Nanobody variants against a MIP18 family-like protein

The target is a MIP18 family-like domain-containing protein from Acidobacteriota, possibly a single domain of it.

Target sequence: MLTEERVWEALATVMDPEIPFSIVDLGLVYGVWVLPPDAVKVQVTLTVRGCPLIHRITDDIREAVSRHTGAKQVAVEVVWDPPWNPAMASPEVQKRMGWA

Starting nanobody: QVQLVESGGGMVQPGGSLRLSCAASGFKFRYNWMSWVRRAPGKGPEWVSTINWGGGVTSYAESVEGRFTISRDNAKNTLYLQMNSLKPEDTALYYCAKAFFIGGSLAYDYWGQGTQVTVSS

Predicted starting complex, target first:
Amino acid sequence: MLTEERVWEALATVMDPEIPFSIVDLGLVYGVWVLPPDAVKVQVTLTVRGCPLIHRITDDIREAVSRHTGAKQVAVEVVWDPPWNPAMASPEVQKRMGWA
Amino acid sequence: QVQLVESGGGMVQPGGSLRLSCAASGFKFRYNWMSWVRRAPGKGPEWVSTINWGGGVTSYAESVEGRFTISRDNAKNTLYLQMNSLKPEDTALYYCAKAFFIGGSLAYDYWGQGTQVTVSS
Repeated sequence: MLTEERVWEALATVMDPEIPFSIVDLGLVYGVWVLPPDAVKVQVTLTVRGCPLIHRITDDIREAVSRHTGAKQVAVEVVWDPPWNPAMASPEVQKRMGWA
Repeated sequence: QVQLVESGGGMVQPGGSLRLSCAASGFKFRYNWMSWVRRAPGKGPEWVSTINWGGGVTSYAESVEGRFTISRDNAKNTLYLQMNSLKPEDTALYYCAKAFFIGGSLAYDYWGQGTQVTVSS
């Protein structure tokens, strides 16, 4: 069943290729929208602009969401504003990375 | 169904304090940025404060900075606004809003019904 909760669960399995935490824990997901009956939009940023792995991350998001939810259309929008910063990550990530 | 229910408003003298609460349901509160927005009589909506999903990023309108504190309890799905040193100009209907970004600016896809704050002697 396609639900926002299952989309967030799927996104929590997607790892940043350079920082060993999920894109959710890093605070890289700026929004999730479920568009019935079978579409999802995910708004995401990355830790560095111009990352050569951007297509890998967006493909990982589409695959994870499609697999976990059965969504037939998964739109991933990469945005750069506001720029990500370490304060956006979870308190645990900040502590483990020495950012807080 | 997304629901945002504000509470804690009331009548208070200038210089007084109130704590607003917003109970959230129907969405993953812990992953979402949240805002307080207010509407004074005869005026349009005015942004008050925003907090990110984890609480590490907060921001305030200049008119309330130093007096108001936004916070959240993700375990209880609750957003808070501690309002100190209240002024008559703070009189408004206060809304809890689910926030997201359009072109780097905040936008809101869901709002509560609001809680009334009245500051008068």

The site on the target spans helices (E4, E5, W8, V24, D25, A87, M88, P91), strands (Y30, V32, W33, Q43) and loops (G27, V29, D81, P82, N85, A89, S90). Numbering runs sequentially along each chain and follows no antibody scheme. All changes are in the binder, whose binding loops are CDR1, CDR2 and CDR3. None of these binders has been made or tested; their structures and binding effects are predictions.

1. What does K28V do to the starting nanobody? It is expected to enhance affinity greatly. In CDR1, K28 rests against target E5 and W8, and valine keeps both contacts while adding E4. A compact, nonpolar side chain probably fits the tryptophan ring and the glutamates' carbon stems better than a long, flexible lysine, despite the nearby negative charges. This mutant becomes the best design so far.

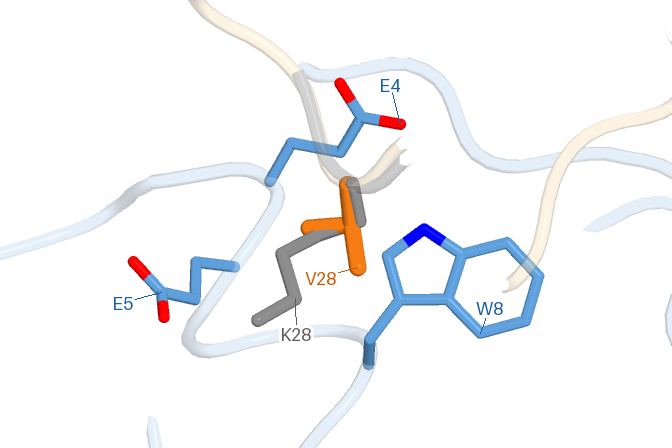
K28V beside target E4, E5 and W8, with the old side chain gray, the new one orange and target residues blue. Dashes in these pictures mark polar contacts in a single prediction; a bond that most other predictions lack is treated as absent in the text.

2. With V28 in place, how does Y31W+F100M+F101V fare? The mutant is predicted to bind far more weakly. Beforehand, binder Y31 lies against target W8 and V24, F100 against target W33, and F101 against target Y30 and P82, with its backbone hydrogen-bonded to target Q43. The mutant cannot be placed reliably on the target. Disturbed aromatic packing is a plausible cause, but no single change can be blamed.

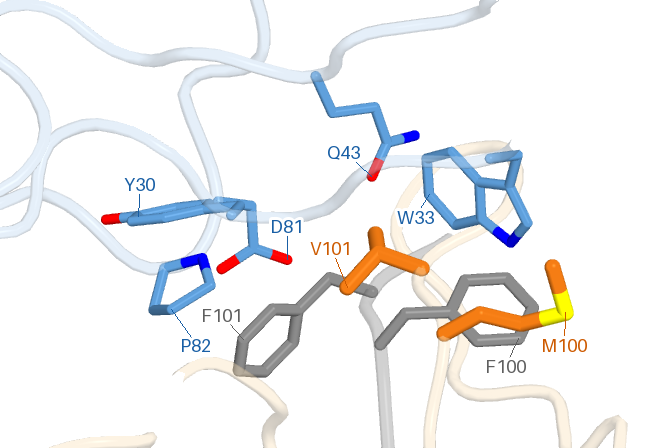
F101V+F100M with target Y30, W33, Q43, D81 and P82.

3. What follows from G54F alone, in CDR2? It is predicted to diminish binding. G54 has no stable contact, whereas phenylalanine reaches target M88, A89, S90 and P91. Meanwhile the binder's W53 loses its contact with target A89. Two adjacent bulky rings may be competing for one patch, which would outweigh the added packing.

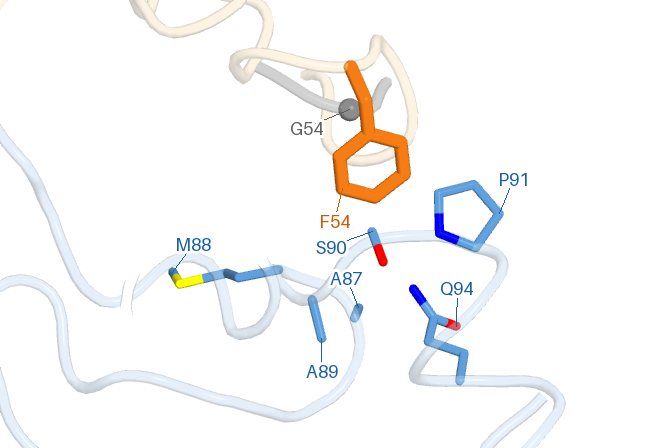
G54F with target A87, M88, A89, S90, P91 and Q94.

4. How does V28H+F100K+G104K compare with the best design so far? It is expected to reduce affinity sharply. The changes replace the valine on target E4, E5 and W8, the ring on target W33, and a glycine that grazes target D81 and P82. Lysine near D81 might look attractive, but no dependable binding arrangement emerges, so the new contacts are unknown.

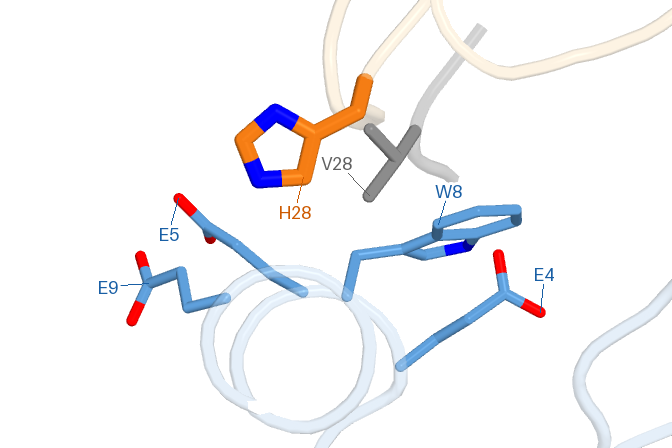
V28H with target E4, E5, W8 and E9.

5. What is the effect of N32G+F101L+D109F? This mutant is predicted to bind more weakly. L101 preserves the packing on target Y30 and P82 and the backbone hydrogen bond to Q43. G32 and F109 lose marginal contacts with target E4 and W33, respectively. These small differences do not clearly explain the outcome, though a change in loop shape could contribute.

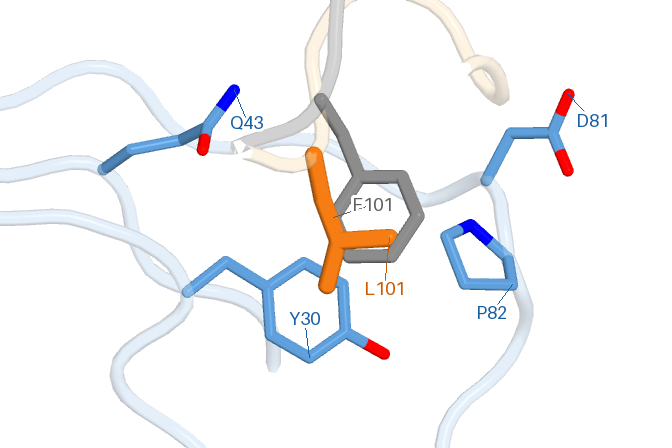
F101L with target Y30, Q43, D81 and P82.

6. Does V28W+F100S help or hurt? A large drop in affinity is predicted, and the model settles on no clear complex. Tryptophan may be too bulky for valine's place against target E4, E5 and W8, while serine offers little surface to replace the phenylalanine on target W33. Either change, or both, could be responsible.

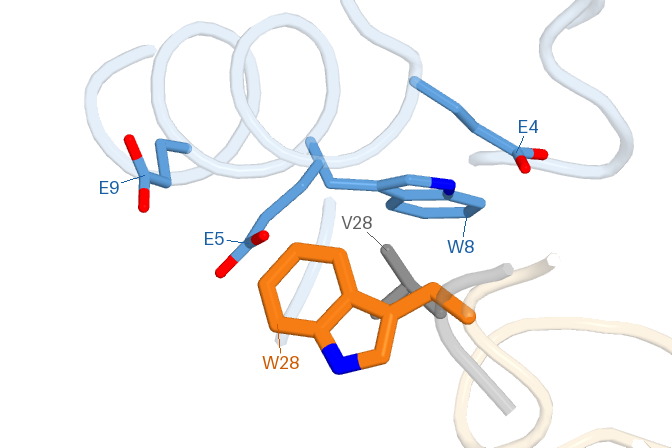
V28W with target E4, E5, W8 and E9.

7. What about V28N on its own? It is predicted to diminish binding greatly. Asparagine retains the contact with target W8 but loses those with E4 and E5. Since it is close to valine in size, the result suggests that being small is not enough here, and that valine's nonpolar, branched shape matters.

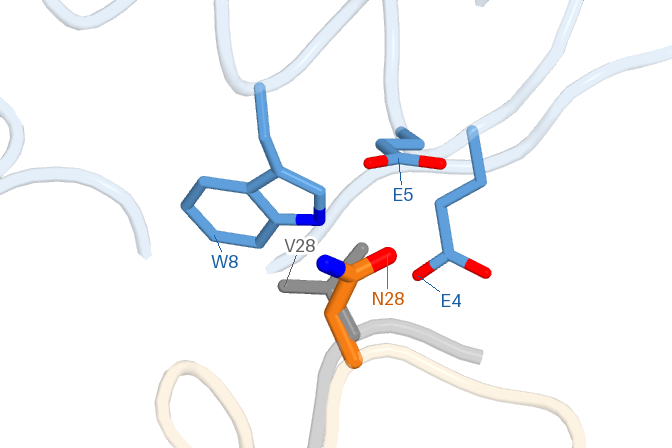
V28N with target E4, E5 and W8.

8. What happens with V28R+F100M? Much weaker binding is predicted. Arginine could in principle pair with target E4 or E5, which V28 touches, and methionine could cover target W33 in place of F100. Yet the mutant's position on the target is too uncertain to support either idea. Opposite charges alone do not guarantee a fit.

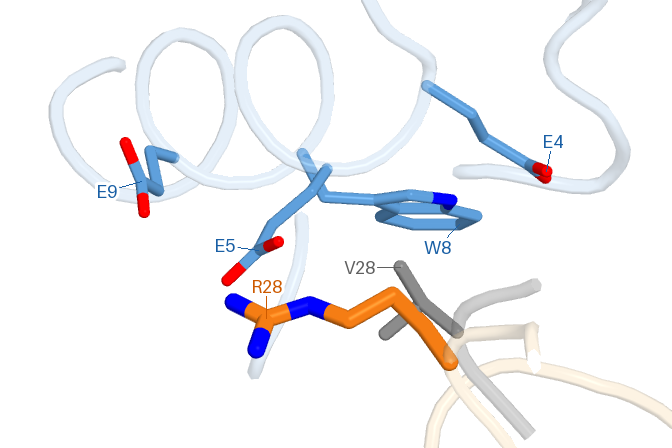
V28R with target E4, E5, W8 and E9.

9. And how does V28R+F101L do? It too is expected to reduce affinity substantially, with no trustworthy structure of the complex. In mutant 5, leucine keeps F101's contacts with target Y30, P82 and Q43. Suspicion therefore falls on placing a long, charged arginine at valine's spot beside target W8, although V28R is not examined alone.

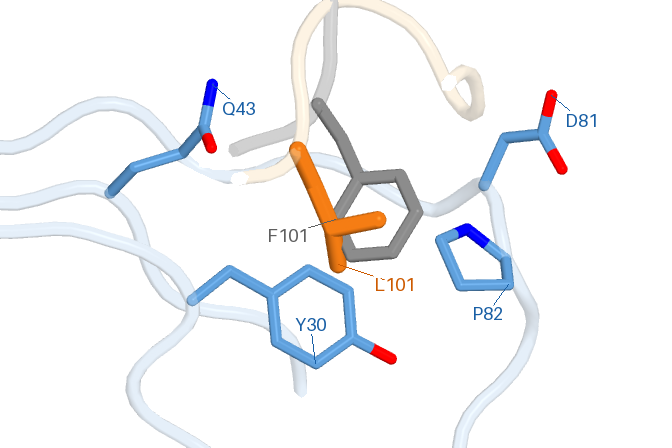
F101L with target Y30, Q43, D81 and P82.

10. Where does Y31F+F100P leave the binder? It is predicted to bind much more weakly, and its new contacts cannot be assigned. Y31F removes only a hydroxyl from the ring on target W8 and V24. F100P removes the aromatic partner of target W33 and constrains the CDR3 backbone. Proline seems the more disruptive change, but the pair does not separate them.

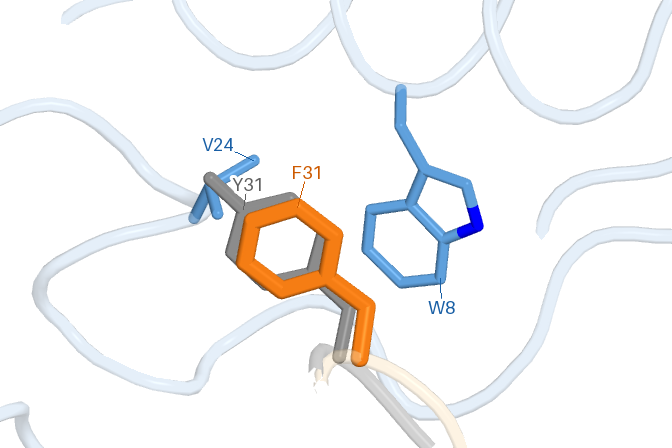
Y31F with target W8 and V24.

11. What results from Y31V+K98R? The pair is expected to reduce affinity. V31 still touches target W8 but no longer reaches V24. R98 forms a salt bridge with target E4, where K98 has no lasting contact. One reading is that position 31 needs enough length to span W8 and V24, and the new charge pair does not compensate.

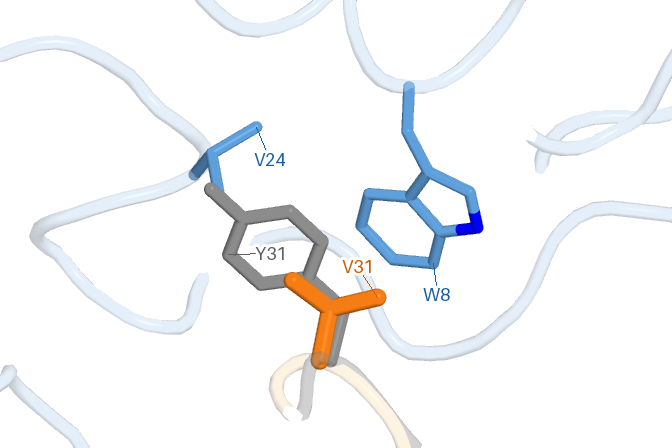
Y31V with target W8 and V24.

12. How does the design respond to W53T+F101W+G104Y? These changes are predicted to diminish binding severely. Binder W53 lies across target D25, G27, A89 and S90 and hydrogen-bonds to the backbone of M88, while binder F101 and G104 both sit near target P82. No convincing complex is found for the mutant. Larger rings might crowd the area around P82, but their effect cannot be separated from that of W53T.

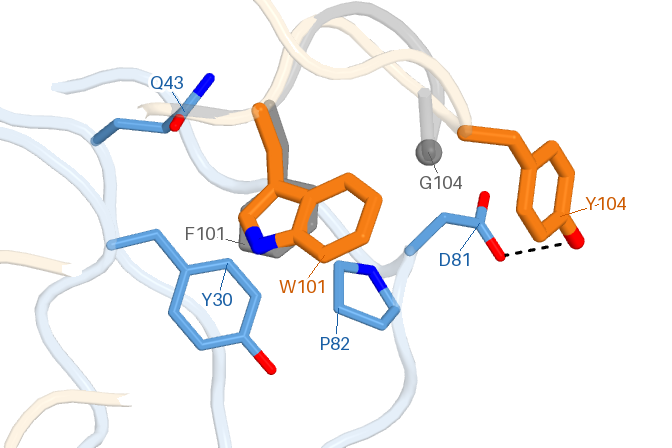
F101W+G104Y with target Y30, Q43, D81 and P82.

13. What does W53G+A107S do? Predicted affinity stays about the same. Glycine gives up all of W53's packing and its hydrogen bond to target M88, and position 107 makes no steady contact as either residue. Unless serine compensates indirectly, the tryptophan contributes less than its contacts suggest. The K28V mutant remains the best design so far.

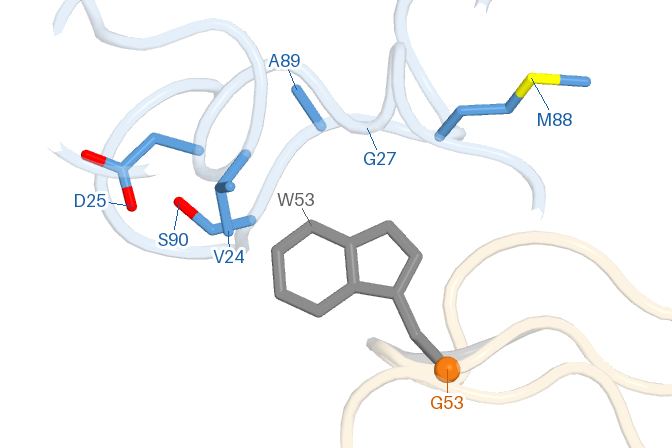
W53G with target V24, D25, G27, M88, A89 and S90.

14. What comes of S105E+L106P, in CDR3? It is predicted to boost binding. Neither position holds a contact with the target before or after, but the binder's W33 gains packing against target Y30. The effect is presumably indirect, perhaps through proline stiffening the loop or glutamate altering its surroundings. Both changes join V28 in the best design so far.

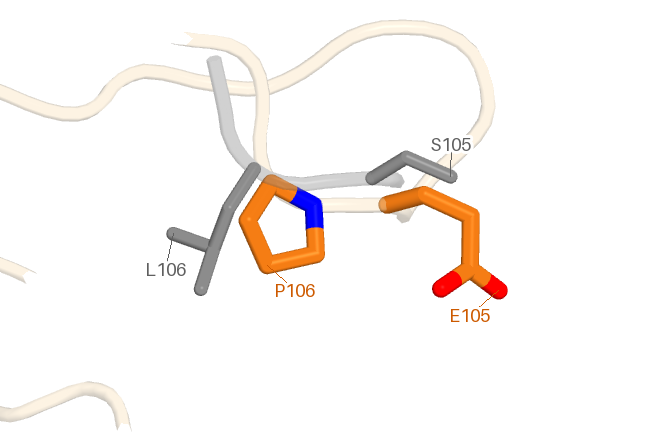
S105E+L106P, with no target residue close enough to be drawn.

15. On this new background, how does W53G+G103N fare? Binding is expected to be essentially unchanged. W53's contacts around target D25 and M88 disappear again, and position 103 engages the target in neither form. Binder V28 gains a backbone hydrogen bond to target E4. The tryptophan once more looks dispensable, but neither change is carried forward.

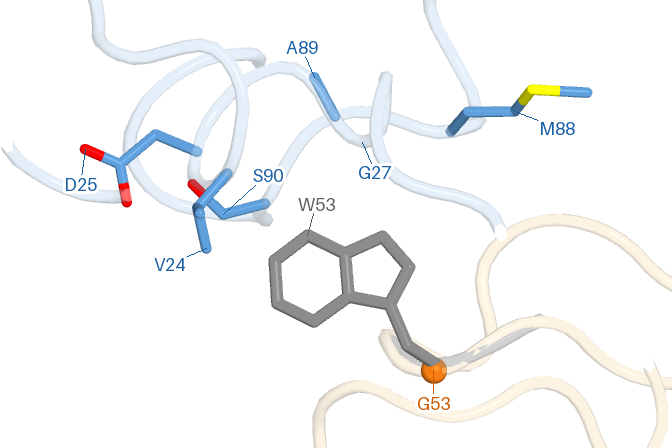
W53G with target V24, D25, G27, M88, A89 and S90.

16. What is the outcome of W53G+G54F+Y108F? The mutant is predicted to bind more tightly. F54 takes over target D25, A89 and S90 from W53 and also reaches V24 and P91. Position 108 still has no stable contact, and V28 gains the backbone hydrogen bond to target E4. Comparison with mutant 3 suggests that glycine at 53 makes room for the ring at 54, though the other differences may contribute. All three changes enter the best design so far.

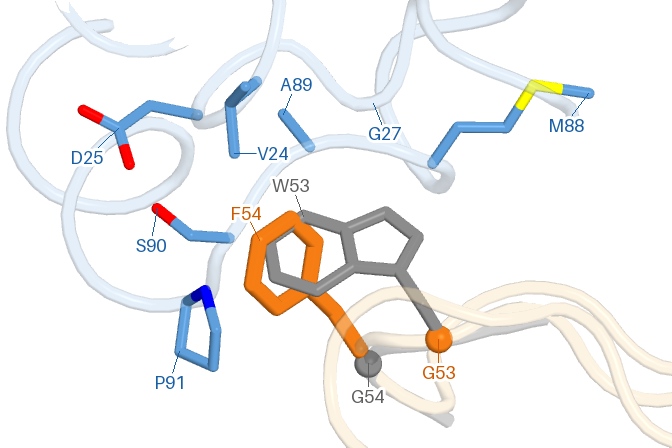
G54F+W53G with target V24, D25, G27, M88, A89, S90 and P91.

17. How does F27L+G56Y+K98I affect the binder? It is expected to reduce affinity greatly. L27 only brushes target E4, as F27 does. Y56 packs against target P91, whereas glycine skims A87, and I98 loses lysine's faint contact with target V32. The backbone hydrogen bond from V28 to target E4 also disappears. These shifts hardly account for so large a drop, so the changes may also disturb how the loops are supported.

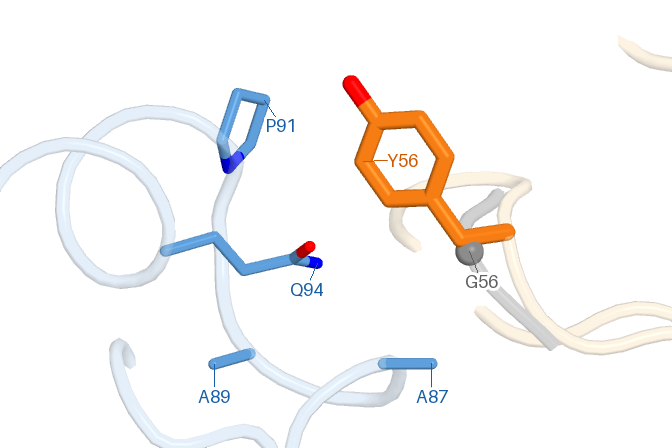
G56Y with target A87, A89, P91 and Q94.

The best design overall is mutant 16, which carries K28V+W53G+G54F+S105E+L106P+Y108F. It is predicted to bind far more tightly than the starting nanobody, and its interface is modelled with confidence.

Final sequence: QVQLVESGGGMVQPGGSLRLSCAASGFVFRYNWMSWVRRAPGKGPEWVSTINGFGGVTSYAESVEGRFTISRDNAKNTLYLQMNSLKPEDTALYYCAKAFFIGGEPAFDYWGQGTQVTVSS

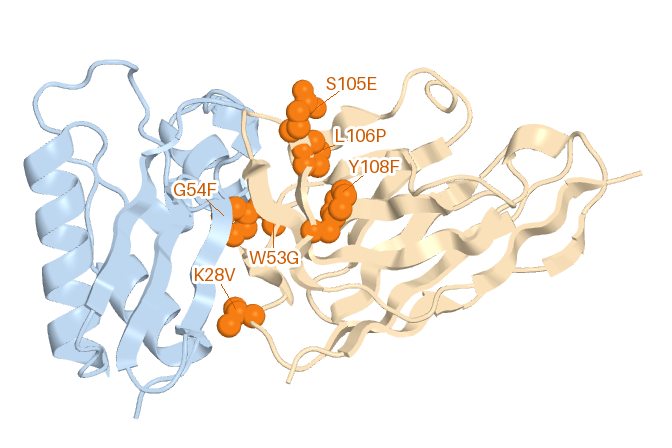
The whole final complex, with the target pale blue, the binder pale orange and side chains that differ from the start as orange spheres.

What, then, does this target want from a binder? In CDR1, the predictions favor a compact, nonpolar valine at 28 against target E4, E5 and W8, and a tyrosine at 31 spanning target W8 and V24. The binder's W33 lies against target Y30 and M88. In CDR2, they favor a single aromatic ring on the patch around target D25, A89 and S90, best supplied by F54 next to G53. Nearby, binder N52 hydrogen-bonds to the backbone of target M88, and V57 covers target A87 and M88.

In CDR3, the favored design keeps F100 on target W33, D109 hydrogen-bonded to that same tryptophan, and F101 on target Y30 and P82 with its backbone bonded to Q43. Every mutant that replaces either phenylalanine is predicted to bind more weakly, although each also carries other changes. E105 and P106 are favored as a pair, apparently for an indirect effect. The predictions argue against polar, charged or bulky residues at 28, a short side chain at 31, and large rings at both 53 and 54.